Antibody Fv design against a DUF3240 family protein

An aspartate set between a valine and a run of three leucines marks a helical stretch of the target, a DUF3240 family protein from Pseudomonadota. The sequence shown may be one domain of it. All structures and binding outcomes described here are computational predictions, not measurements.

Target sequence: MPAPDTCLNLVMPSALAGDVVDLLLDHAELQISFASFPVSAHGADVALVDPSEHVSGQASRIQIQLLLRREDADTVLGHLKAQLPNPKVFYWSMPILSSGRLG

Starting antibody Fv: VH: QVQLLESGGKLVKPGGSLRLSCAASGFTFSDSAMIWIRQAPGKGLEWISYIIASGETTIYADSLMGRFTISRDNAKNSLYLQMNSLRTEDTAVYYCARIMQYFDESLGAFRIIEHWGQGTLVTVSS VL: DIVMTQSPLSLPVTPGEPASISCRSSQSLLLSNGNNLLEWYLQKPGQSPQLLIYLGSNRASGVPDRFSGSGSGTDFTLKISRVEAEDAGVYYCMQTLKRPFTFGGGTKVEIK

Co-folded model of the target and the binder:
């Protein structure tokens, strides 16, 4: 497998994380590896969806990171946009300078 | 404890329509994808439809496309199956089931179907 | 659709003896992380199915250690090391790699 050159990030409300993972699992042939972790989102542009978030000003979110070749990242993102066109899912991608295992 | 209770199964004539319901309790319904599975008398299990937790994406077995519609009402913790143009081949016990998703450092992300309802019998006969 | 094929269709077993059930998929169920997206279920008479094995080889909570799953890719086996009377029923394999999720045709285990 060629080394990944792109990190695709997805951030969504916890309620959508399962839907996003289901759609990522549709790409088993791409042998996608990803990490998932909770994040707290802050700021004026963050949609707050329950009363505890309105009091605290924080949004409970899940971030998913995918390390892919750029072509595969474009394919995955295209599939997500087609199957789950939901503005609550935010994405960005960035180049990977290098990657590997230390041993 | 997780409970899934199907209802609405009855005898209907070919060409008829029927709506099945599945009442969910014991978990956060809006966080789970749901599935309908059927079993014809004396036969094996057949997947028929799938709906993601938000309800935005639905998928059907090819043989049933156009006749059945899966839906959910997350405010009422309820899953539905609308069946139209029923045929004798649709005679079966219909189960609803919960899709569990897991994130595990060593096993990765995966799905299982762990919780099934008791089933509701639909009979399509003249 | 991924076709799941089970054998045998019927398996009469004397209590205390081993049993072995085969499942074959039309496509590999193996992910790049080494997991196989295959589950095993037991449906006892008059009951809904219950999960026995997930990811090809992991026992679900409360499942006795006499049940074991093995295999990878397209060929999978469920073994019962010593069959008990309560193990009677129909066993199904199922893939969760691609929707629609599909089941094997079932193996009826009968206790003699």

Binder residues carry H: for the heavy chain or L: for the light chain, and target residues have no prefix. Numbering is sequential along each chain. The starting design, which has no reliably modelled binding position, is the initial running best.

The first step, H:A53R+H:A109R, ranks worse than the start. It replaces small side chains in CDR-H2 and CDR-H3 with long, positive ones. Neither design docks convincingly, so no contacts are available to explain the difference.

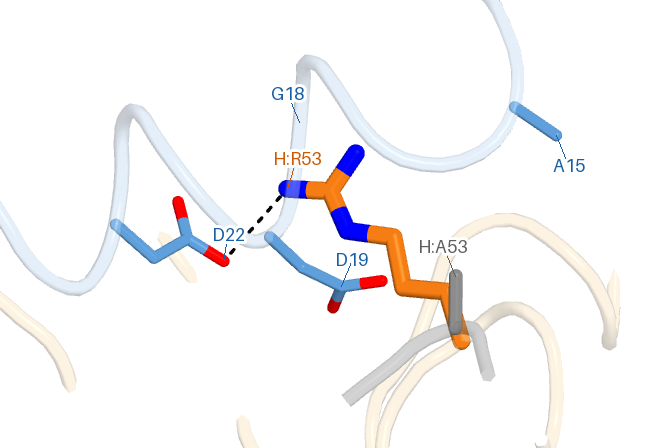
H:A53R near target Ala15, Gly18, Asp19 and Asp22, with the old side chain gray, the new one orange and target residues blue. The close-ups each come from a single predicted structure, whose polar contacts are dashed; the text counts only contacts that most of the models share.

H:I52M+H:A53Q, both in CDR-H2, is predicted to bind far better, and a defined interface appears. H:Met52 lies against Asp19, Asp22 and Leu23 on the helix. H:Gln53 rests on Gly18 and hydrogen-bonds to its backbone, while its own backbone bonds to Asp19. Flexible, unbranched methionine may follow the helix surface better than isoleucine, and glycine leaves room for glutamine to approach. The two effects cannot be separated, and the pair becomes the running best.

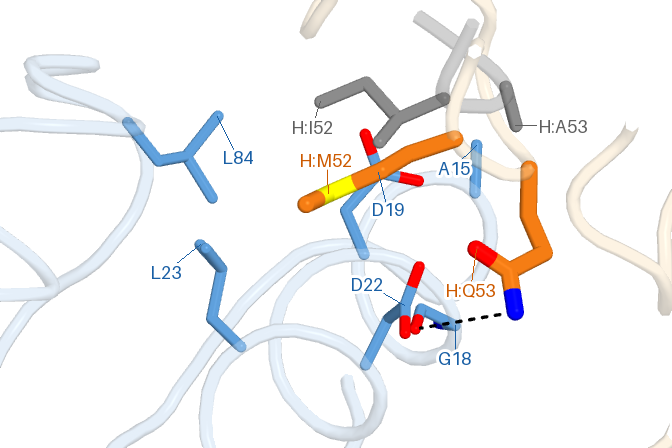
H:I52M and H:A53Q with target Gly18, Asp19, Asp22 and Leu23.

The next step, H:G55N+H:F103L+L:S32E+L:N33D, is expected to reduce affinity sharply. In CDR-H3, H:Phe103 covers Val21, Leu25 and Phe34, whereas leucine reaches only Phe34. In CDR-L1, L:Asp33 loses the hydrogen bond that asparagine makes to Gln31, and L:Glu32 only grazes that residue. H:Asn55 gives up glycine's faint contact with Asp19. Reduced hydrophobic cover and added negative charge near an acidic surface are both plausible costs.

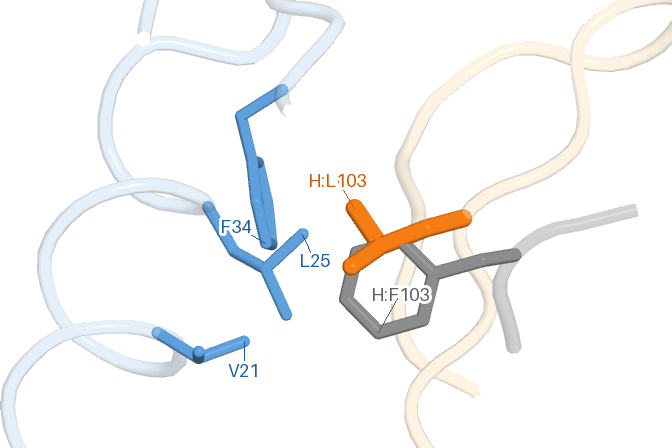
H:F103L with target Val21, Leu25 and Phe34.

H:Q53R+H:R111K ranks far worse than the running best. In CDR-H3, H:Arg111 forms salt bridges with Asp22 and Asp26 and lies against Leu25. Lysine keeps the Asp26 bridge and bonds to the Asp22 backbone, but loses the rest. H:Arg53 gains a bridge to Asp22 and drops the hydrogen bond to Gly18, while H:Tyr50 and H:Met52 both lose contact with Asp22. The new charge pair apparently does not repay the disturbance around this aspartate.

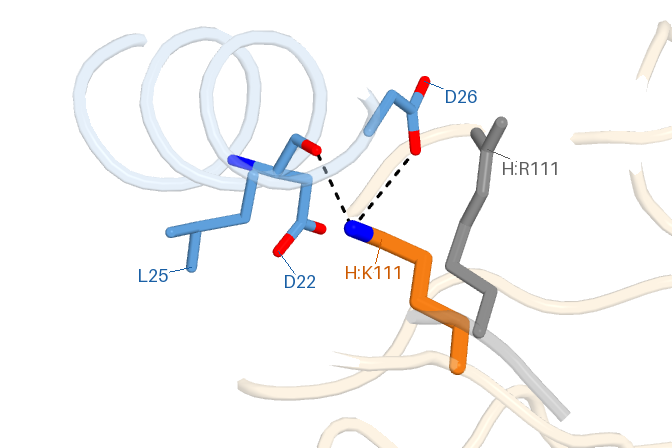
H:R111K with target Asp22, Leu25 and Asp26, the old binder laid onto the new pose.

H:T57V+H:Q101E+H:L107K+L:L97M is expected to enhance affinity. In CDR-H2, H:Val57 trades threonine's hydrogen bond to the Gln83 backbone for nonpolar contact with Leu84. In CDR-L3, L:Met97 settles against Ala28 and Glu29, which leucine only brushes. Position H:107 has no lasting target contact with either side chain. H:Glu101 keeps the Leu25 contact and presses against Asp22, but replaces a hydrogen bond with an approach between like charges, which is normally unfavorable. Better packing may outweigh that cost, although no mutation is tested alone. All four are carried forward in the new running best.

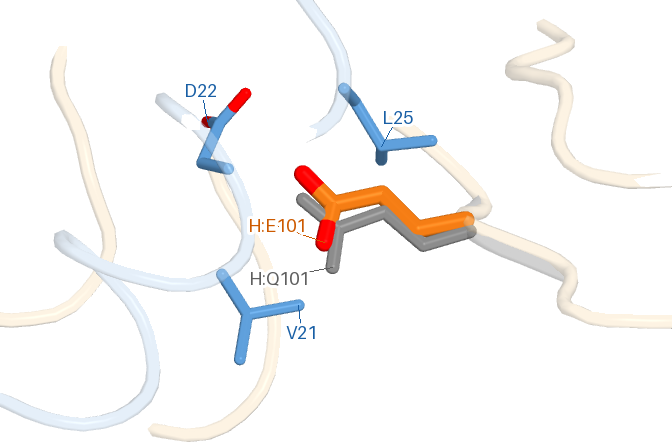
H:Q101E with target Val21, Asp22 and Leu25.

With H:Y50I+H:S54H, the design is predicted to bind far worse and no longer has a dependable pose. In the running best, H:Tyr50 touches and hydrogen-bonds to Asp22, and H:Ser54 bonds to Asp19 through both backbone and side chain. Isoleucine has no hydroxyl to offer, and histidine may be too bulky for the serine's place.

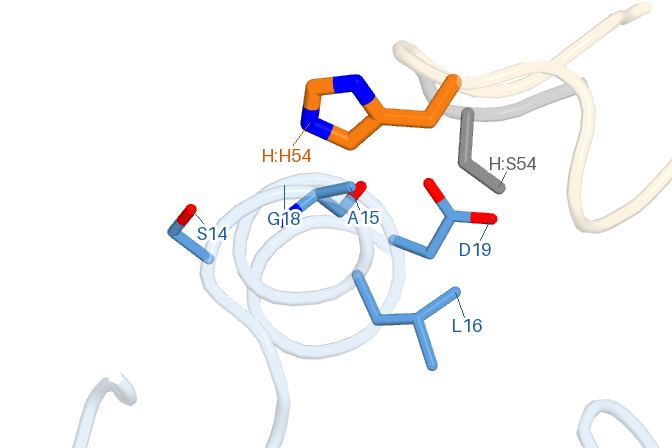
H:S54H with target Ala15, Leu16, Gly18 and Asp19, the variant laid onto the earlier design's pose.

The CDR-H3 pair H:G108E+H:A109K is expected to hurt considerably. H:Glu108 loses glycine's light touch on Gln31. H:Lys109 reaches Leu25 and Phe34, but the backbone hydrogen bond from H:Ala109 to Gln31 disappears, and L:Ser32 bonds to Gln31 instead. Small residues here may allow a loop shape that the larger pair disrupts.

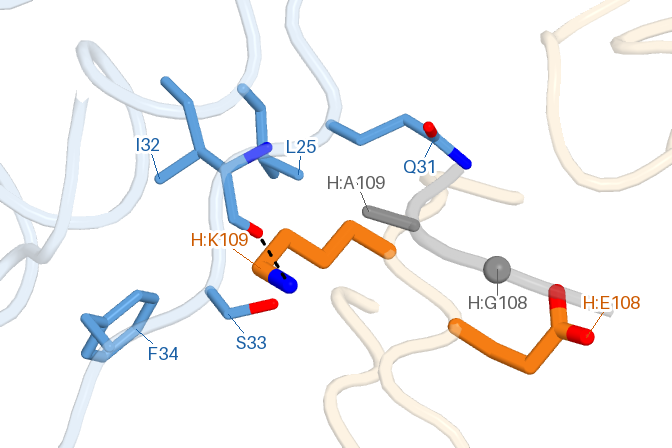
H:A109K and H:G108E with target Leu25, Gln31 and Phe34.

H:A33R+H:E56D+H:A109P+L:S32R ranks far worse, and its placement on the target is uncertain. In the running best, H:Glu56 touches Leu84 and hydrogen-bonds to Asn86, a reach that the shorter aspartate may lack. Proline removes the backbone NH at H:109, where alanine's backbone bonds to Gln31. The arginines add bulk where H:Ala33, in CDR-H1, just meets Asp22 and L:Ser32 just meets Gln31. Any of these could contribute.

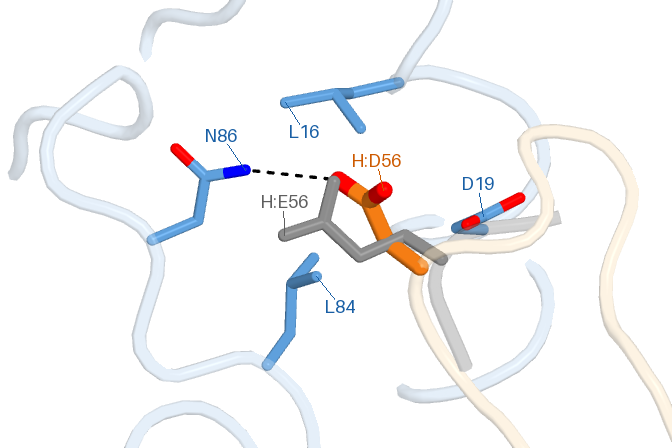
H:E56D with target Leu16, Asp19, Leu84 and Asn86.

H:E56M+H:R111Y+L:S32L+L:N33L is expected to reduce affinity greatly, again leaving no reliable pose. Tyrosine cannot replace the salt bridges from H:Arg111 to Asp22 and Asp26, and methionine is a poor substitute for the hydrogen bond from H:Glu56 to Asn86. The two leucines replace polar residues that only skim Gln31. Removing charge from a partly polar interface is a likely cause.

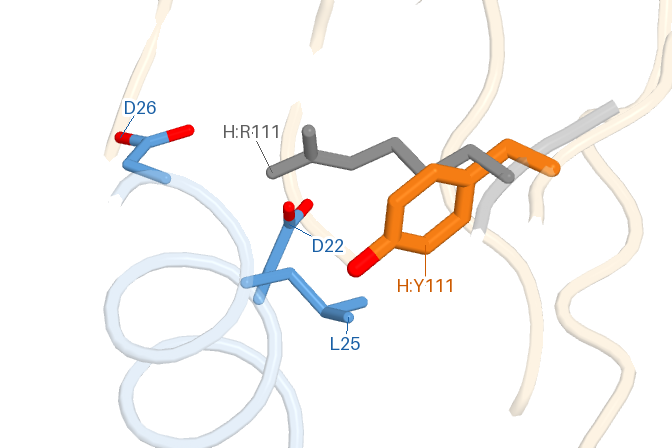
H:R111Y with target Asp22, Leu25 and Asp26, the variant laid onto the earlier design's pose.

The combination H:M52P+H:Q53E+H:F103I+H:R111L is predicted to bind far worse and cannot be placed with confidence. Proline constrains CDR-H2 where methionine spans Asp19, Asp22 and Leu23, and H:Glu53 brings negative charge toward Asp19. Isoleucine offers less surface than phenylalanine to Val21, Leu25 and Phe34, and H:Leu111 cannot form salt bridges. With so much altered, the loss cannot be assigned to one position.

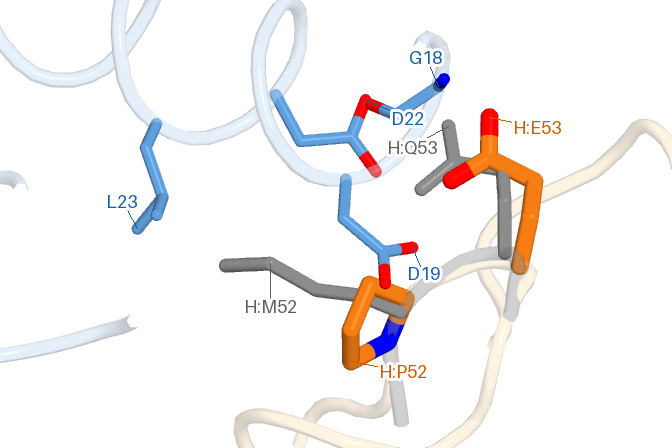
H:Q53E and H:M52P with target Gly18, Asp19, Asp22 and Leu23.

H:V57I+H:F103W+H:A109H+L:N33T ranks worse than the running best. H:Ile57 adds Leu23 to the Leu84 contact, and H:Trp103 covers the same residues as phenylalanine. H:His109 keeps the backbone bond to Gln31, lies along Gln31, Ile32 and Ser33, and bonds to the Ile32 backbone. L:Thr33 sits more firmly on Gln31. The contacts do not explain the decline, and a more extensive interface is not necessarily a better one.

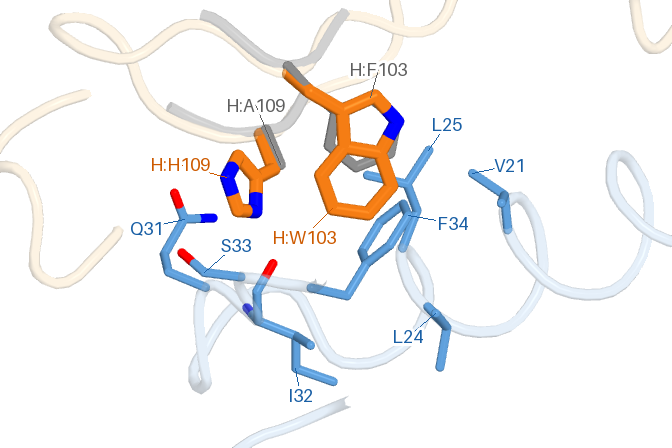
H:F103W and H:A109H with target Val21, Leu25, Gln31, Ile32, Ser33 and Phe34.

H:M52G+H:Q53R+H:A109R+H:R111K is expected to hurt badly. Glycine retains only a trace of methionine's packing, at Asp19. H:Arg109 touches Leu25 but loses the backbone bond to Gln31. This time lysine preserves the contacts of H:Arg111, which suggests that the trouble lies elsewhere. H:Arg53 again bridges to Asp22 while H:Tyr50 loses its hold there, so the two may compete, and H:Glu101 also comes away from Asp22.

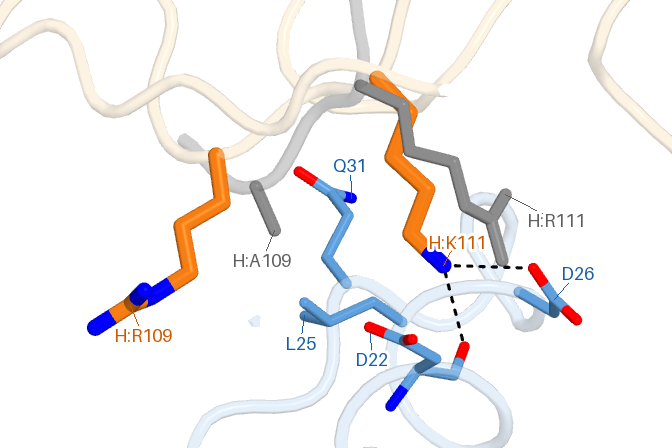
H:R111K and H:A109R with target Asp22, Leu25, Asp26 and Gln31.

For H:Q53P+H:F110D, the prediction is much weaker binding. H:Pro53 touches Gly18 and Asp19 but has no backbone NH to donate to the aspartate. Position H:110 has only marginal contact with Leu25 before and after, so any effect there may come from charge or loop structure. The contact from H:Val57 to Leu84 and the bond from H:Ala109 to Gln31 also disappear.

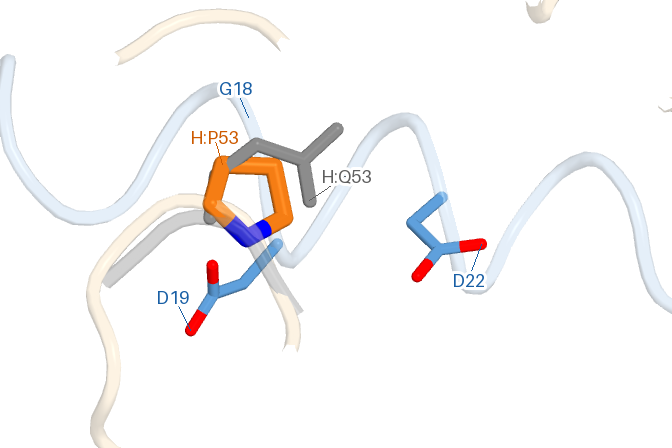
H:Q53P with target Gly18, Asp19 and Asp22.

H:Y50F+H:S54A+H:V57A+H:F103Y ranks far worse, and the Fv adopts a different pose. H:Phe50 and H:Ala54 lack the hydroxyls that bond to Asp22 and Asp19. The former now only brushes Val21 and Leu25, and the latter has no stable contact. H:Ala57 moves from Leu84 to Ala17 and Val21, while H:Tyr103 leaves the hydrophobic patch and grazes the target's Arg101. In the running best, the two hydroxyls may help to fix the binder's orientation.

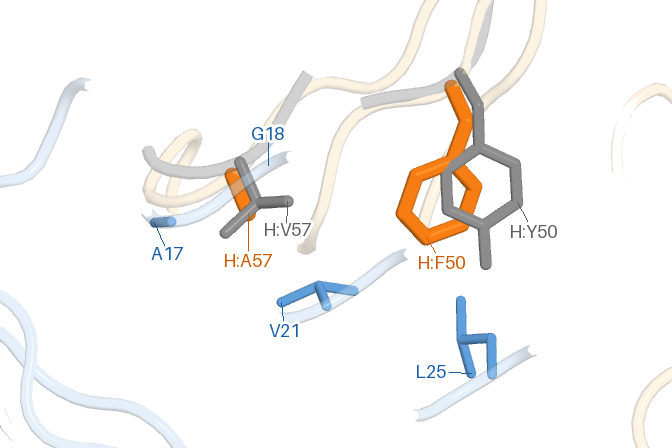
H:V57A and H:Y50F with target Ala17, Gly18, Val21 and Leu25, the old binder laid onto the new pose.

H:Q53A+H:F103Y+H:A109W+L:M97L is predicted to bind far worse. H:Ala53 keeps the backbone bond to Asp19 but no longer covers Gly18, and L:Leu97 loses Ala28 and Glu29. H:Trp109 keeps its bond to Gln31 and occupies Leu25 and Phe34, while H:Tyr103 has no persistent target contact. The tryptophan may displace it, or the added hydroxyl may suit the nonpolar patch poorly.

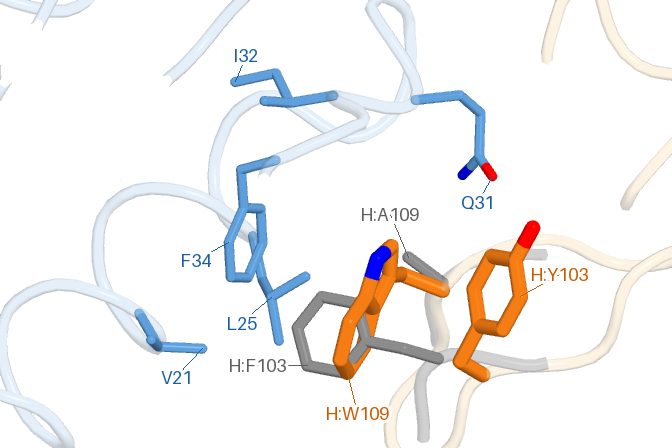
H:A109W and H:F103Y with target Val21, Leu25, Gln31 and Phe34.

The best design overall is the one from the fifth step, carrying H:I52M+H:A53Q+H:T57V+H:Q101E+H:L107K+L:L97M. It ranks far better than the start and has a confidently predicted interface.

Final Fv: VH: QVQLLESGGKLVKPGGSLRLSCAASGFTFSDSAMIWIRQAPGKGLEWISYIMQSGEVTIYADSLMGRFTISRDNAKNSLYLQMNSLRTEDTAVYYCARIMEYFDESKGAFRIIEHWGQGTLVTVSS VL: DIVMTQSPLSLPVTPGEPASISCRSSQSLLLSNGNNLLEWYLQKPGQSPQLLIYLGSNRASGVPDRFSGSGSGTDFTLKISRVEAEDAGVYYCMQTMKRPFTFGGGTKVEIK

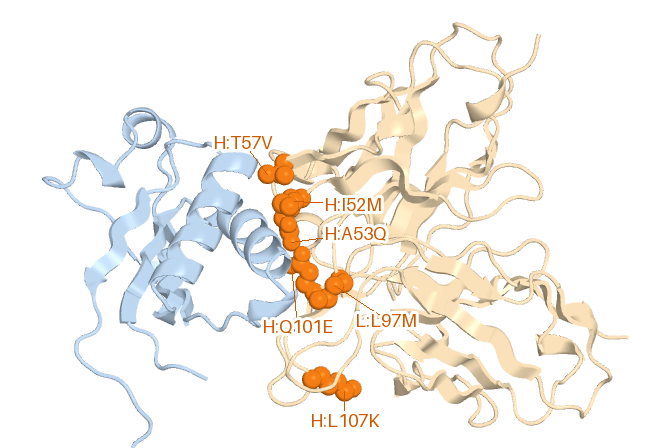
The whole final complex, with the target pale blue, the binder pale orange and side chains that differ from the start as orange spheres.

The predictions favor a binder that meets the helix's aspartates with hydrogen-bond donors and well-placed positive charge. H:Arg111 and L:Arg99 each bridge Asp22 and Asp26, the H:Tyr50 hydroxyl bonds to Asp22, and H:Ser54 and the H:Gln53 backbone hold Asp19. The neighboring surfaces favor close packing: phenylalanine at H:103 over Val21, Leu25 and Phe34, methionine at H:52 beside Leu23, valine at H:57 on Leu84, and methionine at L:97 against Ala28 and Glu29. At the edges, H:Glu56 reaches Asn86, L:Leu31 touches Ala28, and the small H:Ala109 presents its backbone to Gln31. H:Glu101 is tolerated beside Asp22, without evidence that its charge helps.

Because every step combines mutations, these preferences remain inferences. The predictions argue against removing the hydroxyls at H:50 and H:54, placing arginine or proline at H:53, losing the charge at H:111, replacing H:Phe103, or enlarging H:109, even when the larger side chain makes new contacts.